Designing a minibinder against a DUF3016 protein

How should a small protein meet a surface where an exposed strand mixes greasy side chains with acidic and basic neighbours? It has to satisfy backbone hydrogen bonds, cover nonpolar groups and accommodate both kinds of charge at close quarters. Here the target is a DUF3016 domain-containing protein from Burkholderiales, and the binder has 80 residues. All structures and binding outcomes are computed rather than measured.

Target sequence: MMASTFFKRAVLLSLTTVSLGAIAAAAQAQAEVNFIKPESFSDIGWVGVDRDNAMKQLEDHFKALAARELPGKQLKIDVTDVDLAGEVEPHVRTDRLRILRSVTIPRMSFTYTLSENGQVLKSGKADLKDMDYQNGVGNRYFDSEPLRYEKKMIDDWMARELLGKAHLAPAR

Starting binder: GNNKIIIRLISGDHSKTVRLSANKTAEELKKIVYEELKGSPPSFMRKVEKYIERYPKEFEELKEEAKERDERIKKLIEEN

Structure prediction before any mutation:
């Protein structure tokens, strides 16, 4: 008698725990960002720490943009090349000094898929470059912002390609 | 425009942008870079000194790049 009552209470608690756990996975990342063979990229940093930091900065930026500008949608990005603004000079390579000059323009290549509820709305390739990246007009990122030139190229791409706009609104 | 040389130097978390007038001599440009970066962390300054060691060649290349940049900007303005 008493053993069967205790067993029923234990089973009920088990079922409620499973139900709550199953609901927790509903909210998902607005963007998935993959870096395809990053060791083959044109320039994403000289040493591993700088490369990892650059990839994290780019990934976080795509995710922040998708969350802000693409509510209710999913954006998949497969980055196939990065050529960061500037270059590390050979004679200062071990010092990790990156020097940005007017001719060392940023470039970035990726494929993308925009979807909503499992349906593809748009997909394609992006090959970005900014031949006038040192011109401060139109870049709203502070000088201290990591990868400000690459972030601006991504912003302009999303505005034109996914949103039909010339520029994104400033973040609030 | 106005014959400006723009270089940005990045190492780790530290970065500096130096804006120079291309009508200066190579020695004047070196001195200006040094004074603009004064107060930077010692490890950063040591790296900049290695860069500056190529001084005559490097600053002549920067002057040419500044002229090319000004020509590109001028063309973009004219296309509007």
């Amino acid at each position: 008698m008493m053993a069967s009552t205790f067993f029923k209470r234990a089973v009920l608690l088990s079922l409620t725990t499973v139900s709550l756990g199953a609901i927790a996975a509903a909210a998902q990342a607005q963007a998935e960002v993959n870096f395809i063979k990053p060791e083959s990229f044109s320039d994403i940093g000289w040493v591993g720490v700088d490369r990892d930091n650059a990839m994290k900065q780019l990934e976080d930026h795509f995710k922040a943009l998708a969350a802000r500008e693409l509510p209710g949608k999913q954006l998949k990005i497969d980055v196939t090349d990065v050529d960061l603004a500037g270059e590390v000079e050979p004679h200062v390579r071990t010092d990790r000094l990156r020097i940005l000059r007017s001719v060392t323009i940023p470039r970035m290549s990726f494929t993308y898929t925009l979807s909503e509820n499992g349906q593809v709305l748009k997909s394609g390739k992006a090959d970005l470059k900014d031949m006038d990246y040192q011109n401060g007009v139109g870049n709203r990122y502070f000088d201290s912002e990591p990868l400000r030139y690459e972030k601006k190229m991504i912003d302009d791409w999303m505005a034109r390609e996914l949103l039909g706009k010339a520029h994104l609104a400033p973040a609030r | 425009g106005n014959n400006k040389i723009i270089i940005r130097l990045i190492s780790g978390d530290h970065s500096k942008t130096v804006r120079l007038s291309a009508n200066k001599t190579a020695e004047e440009l070196k001195k200006i870079v040094y004074e603009e970066l004064k107060g930077s962390p010692p490890s950063f300054m040591r790296k900049v000194e290695k860069y500056i060691e190529r001084y005559p060649k490097e600053f002549e290349e920067l002057k040419e790049e500044a002229k090319e940049r000004d020509e590109r900007i001028k063309k973009l303005i004219e296309e509007n």

Each variant is built on the best design so far, the incumbent, and compared with it. Replacements carry forward only when a variant becomes the incumbent.

1. Can E68A go in without costing binding? Yes, predicted binding holds steady. E68, in the binder's third helix, only grazes target V103, and alanine makes no lasting contact, so there seems little to lose. The starting design remains the incumbent.

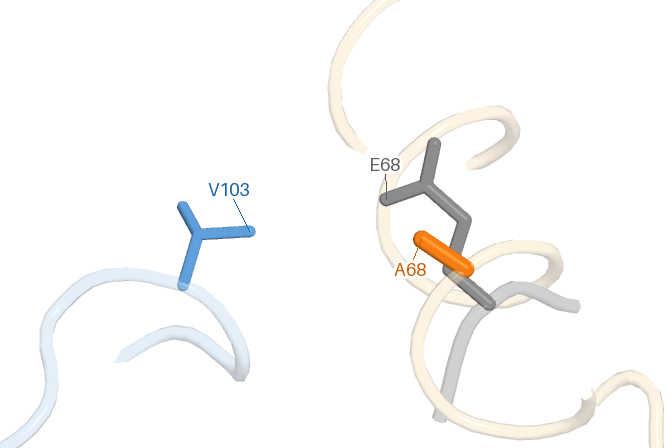
E68A is shown beside target V103, with the old side chain gray, the new one orange and target residues blue. Only one of the repeated predictions is pictured each time, with dashes for its possible hydrogen bonds; the text goes by what most predictions agree on, which may be fewer bonds.

2. What would you expect from R8E? Expect stronger binding. On the binder's first strand, R8 forms a salt bridge with target D143 and rests against target L100 and Y149. Glutamate keeps the packing and backbone pairing with L100, but bridges to target R148 and hydrogen-bonds to Y149. These partners apparently make an acid the better fit, and this variant becomes the incumbent.

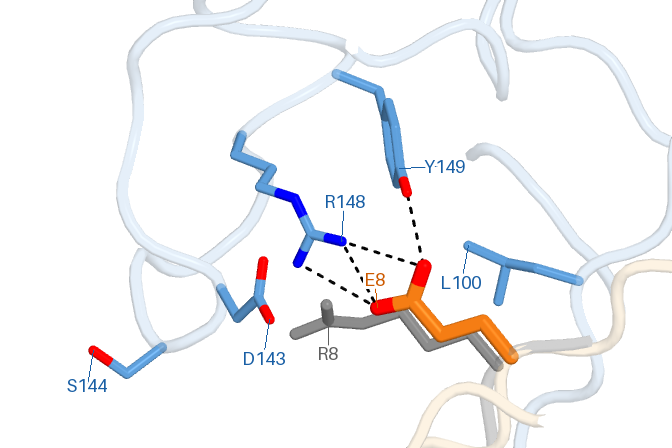
R8E is shown with target L100, D143, S144, R148 and Y149.

3. If the incumbent acquires E8Y and E58N, which way does binding move? Downward, the prediction says. The binder shifts, and Y8 pairs with the backbone of target R98 instead of L100, losing the links to target R148 and Y149. In the third helix, N58 trades a salt bridge with target R101 for contact with target H91. Binder I6 and L9 also lose contacts, while Y51 and E65 gain some. Disturbed strand pairing may explain the drop, but neither replacement can be blamed alone. Both are discarded.

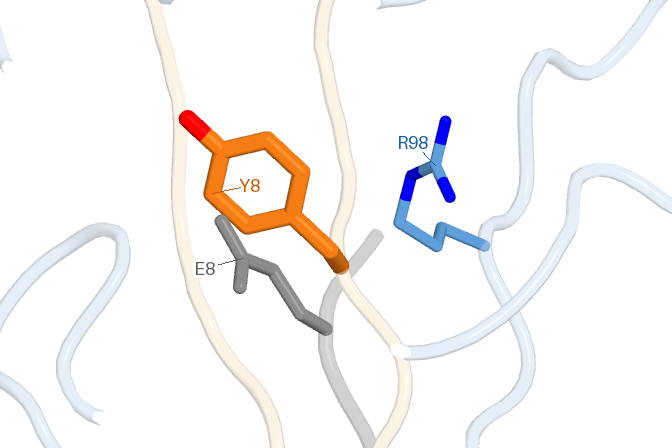
E8Y is shown near target R98, with the old binder laid onto the new pose.

4. How does S15N affect affinity? It has no discernible computed effect. S15, on the binder's second strand, brushes target D143, and asparagine hydrogen-bonds to that residue's backbone. The new bond may merely replace one with water. The incumbent stands.

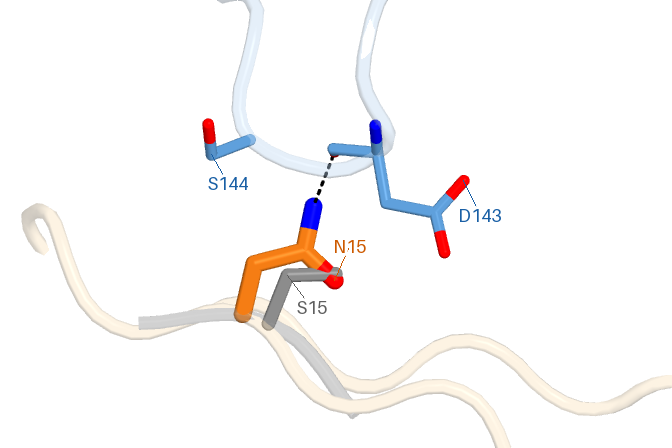
S15N is shown with target D143 and S144.

5. Can K47H and Y55A go in together without costing binding? Yes, modelled binding stays about level. In the second helix, histidine preserves the lysine's packing and hydrogen bond with target D95 but loses target L97. Binder position 55, in a loop, has no stable contact before or after. Binder K50 also loses its salt bridge to D95, which suggests that this pair is dispensable. Neither replacement is kept.

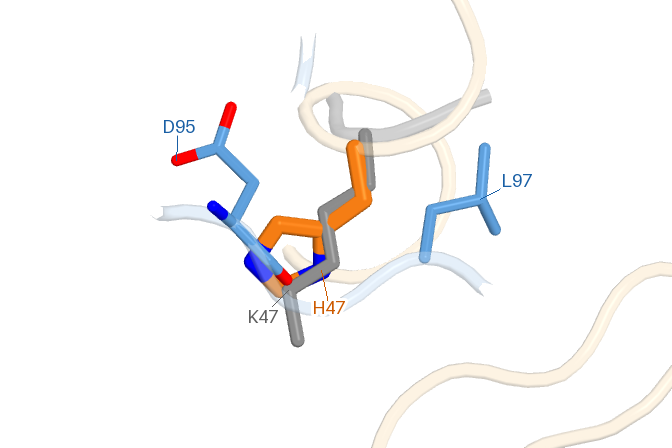
K47H is shown with target D95 and L97.

6. What should you expect if L62Y is applied? Expect roughly unchanged binding. Leucine and tyrosine both lie against target R101 from the third helix, and the larger ring finds no additional steady partner. The binder keeps L62.

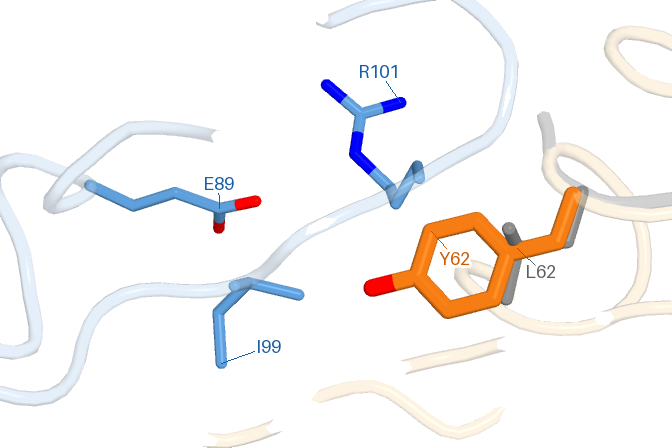
L62Y is shown with target E89, I99 and R101.

7. Suppose the incumbent acquires E58F: where does binding go? Sharply upward, by prediction. Binder E58 bridges to target R101 but also sits near the like charge of target E89. Phenylalanine gives up the bridge and settles against target I99. Binder V48 now reaches target L97, and binder Y51 reaches target H91 and V92. Relieving repulsion while covering nonpolar surface plausibly explains the gain; the earlier asparagine, tested alongside E8Y, removes the charge without supplying that cover. This variant becomes the incumbent.

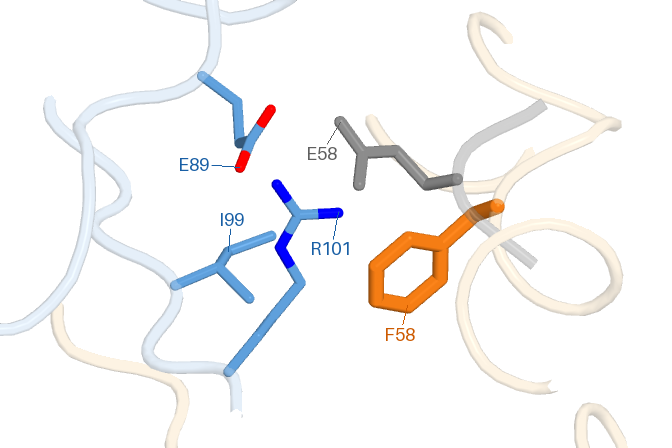
E58F is shown with target E89, I99 and R101.

8. What does R69A do to affinity? Predicted affinity is about the same. In the incumbent, this third-helix arginine only skims target S102, and alanine has no persistent partner, consistent with a peripheral position. The binder retains R69.

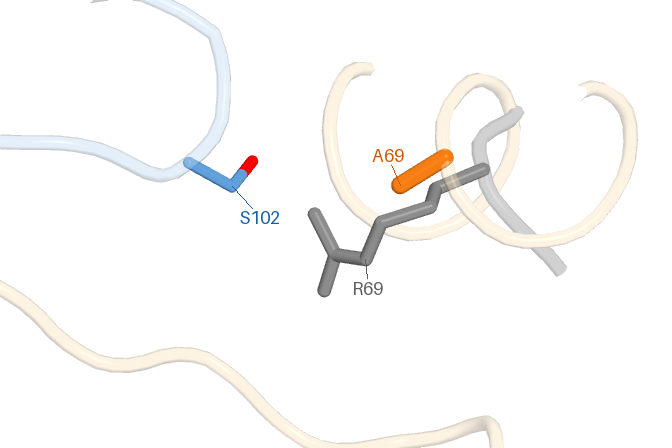
R69A is shown beside target S102.

9. Can you make I6S without losing binding? Yes, binding is expected to hold. Binder I6, on the first strand, leans on target Q134 and hydrogen-bonds to it through the backbone. Serine loses the packing but keeps the bond, so the side chain seems to contribute little. The incumbent is unchanged.

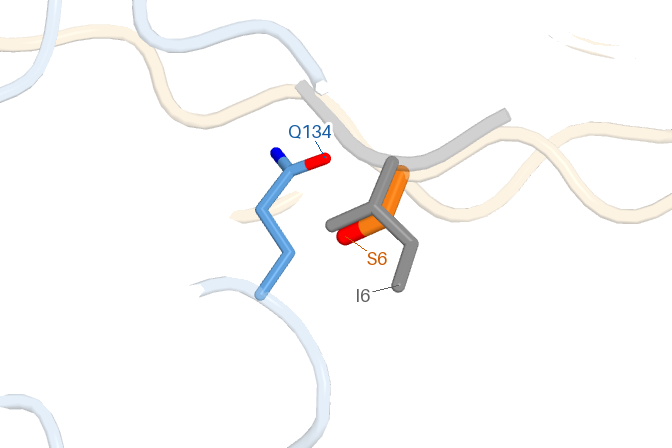
I6S is shown beside target Q134.

10. What would you expect of I6H? Expect much the same binding. Histidine retains both the packing and the backbone hydrogen bond that isoleucine makes with target Q134. A bond made by the main chain could explain why such different side chains serve equally. The binder keeps I6.

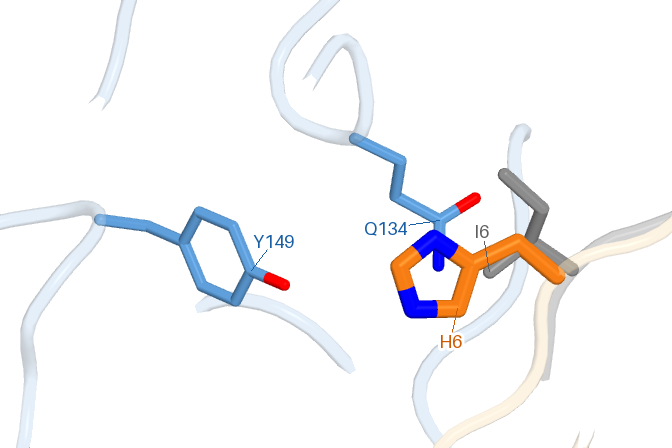
I6H is shown with target Q134 and Y149.

11. With E8R and S11G added, which direction does binding take? Predicted binding falls. Arginine returns to target D143, abandoning the glutamate's links to target R148 and Y149. Further along the strand, glycine keeps the serine's faint contact with target R96 and L97 but not D95, and binder V48 leaves L97. The second variant points to position 8 as the likely cause, though glycine's flexibility may contribute. Neither replacement carries forward.

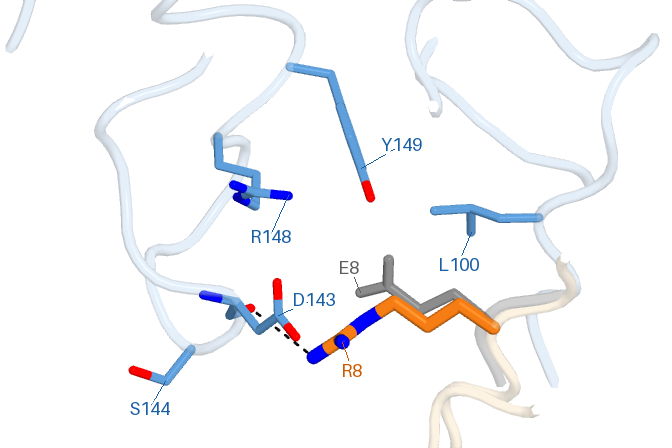
E8R is shown with target L100, D143, S144, R148 and Y149.

12. How does affinity respond to S11N? No clear change is computed. Where serine lightly touches the target loop from D95 to L97, asparagine hydrogen-bonds to the backbone of D95 and R96. The cost of shedding water may cancel the benefit. The binder keeps S11.

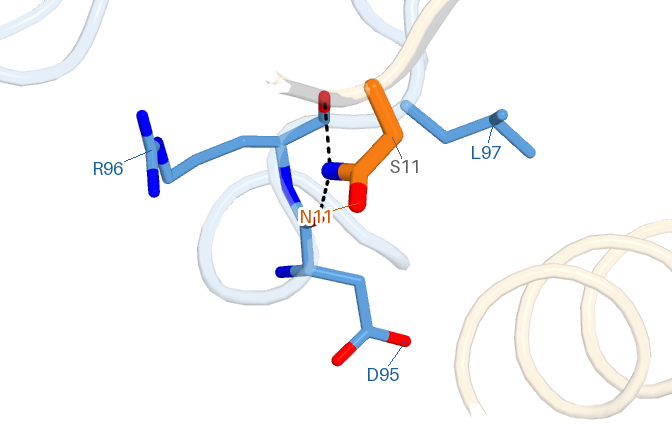
S11N is shown with target D95, R96 and L97.

13. Can Y51R go in without sacrificing binding? Yes, the prediction stays level. Binder Y51, in the second helix, lies across target E89, H91, V92, L97 and I99. Arginine lets go of H91 and V92 but adds a salt bridge to E89. Meanwhile, binder R54 and Y55 lose contacts with H91, and binder E61 loses its bridge to target R101. Gains and losses appear to balance, and the incumbent stands.

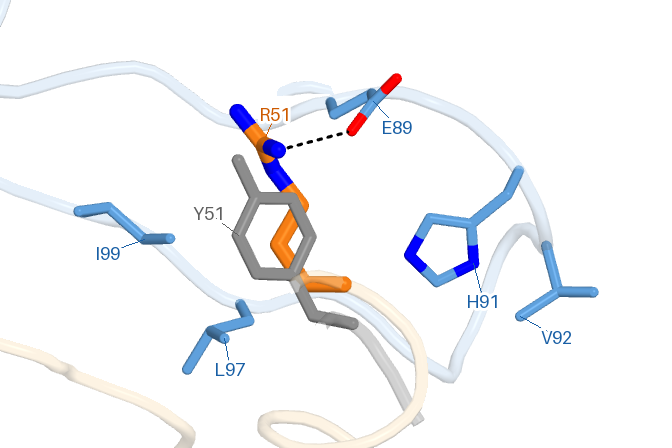
Y51R is shown with target E89, H91, V92, L97 and I99.

14. What would you expect from L9F together with Y55N? Expect tighter binding. On the first strand, phenylalanine meets target I99 as leucine does, while the loop asparagine gives up the tyrosine's contact with target H91. Binder R54 swaps a hydrogen bond to H91 for a salt bridge with target E89, and binder Y51 leaves target H91 and V92. Fuller coverage of I99 or the new bridge might help, but neither replacement is tested alone. Both enter the incumbent.

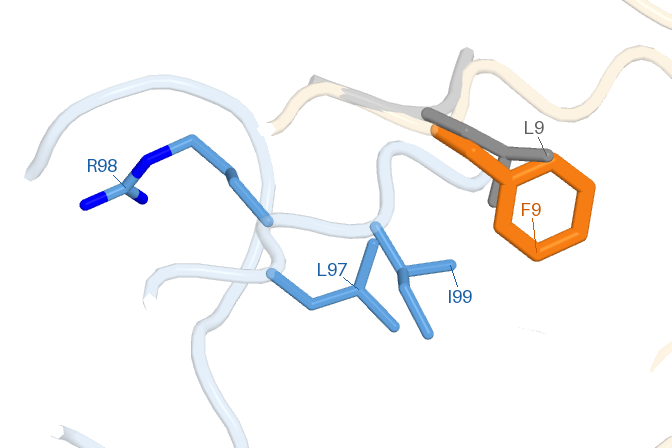
L9F is shown with target L97, R98 and I99.

15. If the incumbent takes on S11A, where does binding move? Probably nowhere, as the prediction is flat. Serine and alanine both rest against target L97, suggesting that the hydroxyl is unnecessary. The replacement is not kept.

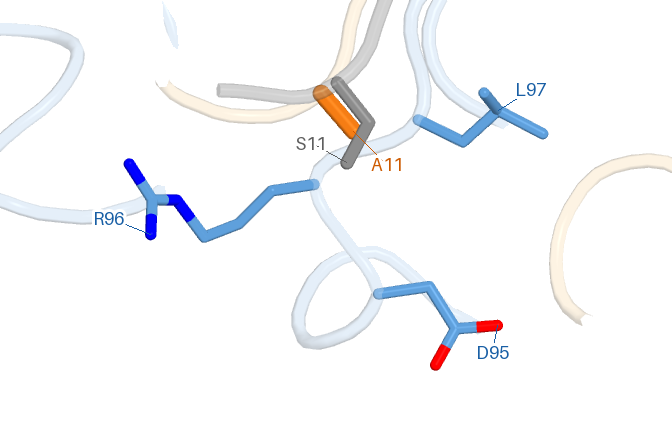
S11A is shown with target D95, R96 and L97.

The best design overall is variant 14, which carries R8E, L9F, Y55N and E58F. Its predicted binding is far better than the starting binder's, and its interface is modelled with confidence.

Final binder: GNNKIIIEFISGDHSKTVRLSANKTAEELKKIVYEELKGSPPSFMRKVEKYIERNPKFFEELKEEAKERDERIKKLIEEN

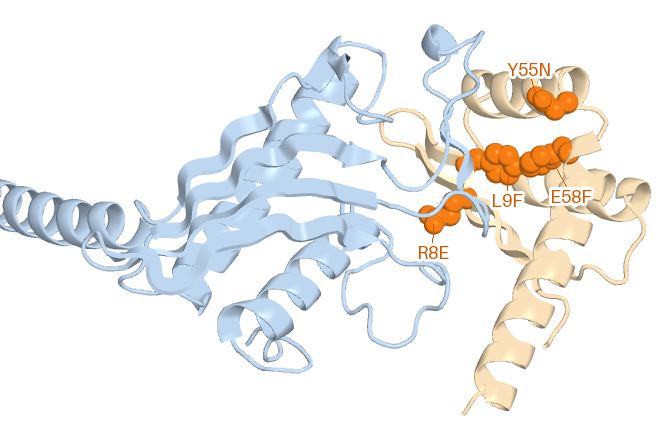
The final complex shows the target in pale blue and the binder in pale orange, with side chains that differ from the start as orange spheres.

What does this target want? The predictions favor a binder strand whose positions 8 and 10 pair with the backbone of target L100 and R98, with glutamate at 8 reaching target R148 and Y149. They also favor nonpolar cover for target I99, most clearly from phenylalanine at binder position 58. Phenylalanine at 9 is supported only in combination with asparagine at 55. Around this center, the final model matches charges: binder R54 with target E89, and binder E61 and E65 with target R101.

Binder positions 6, 15, 51, 62, 68 and 69 tolerate the replacements tried, and extra hydrogen bonds from 11 or 15 bring no predicted gain. The predictions argue against arginine at binder position 8, against an acid at 58 beside target E89 and, more tentatively, against changes that shift the strand pairing.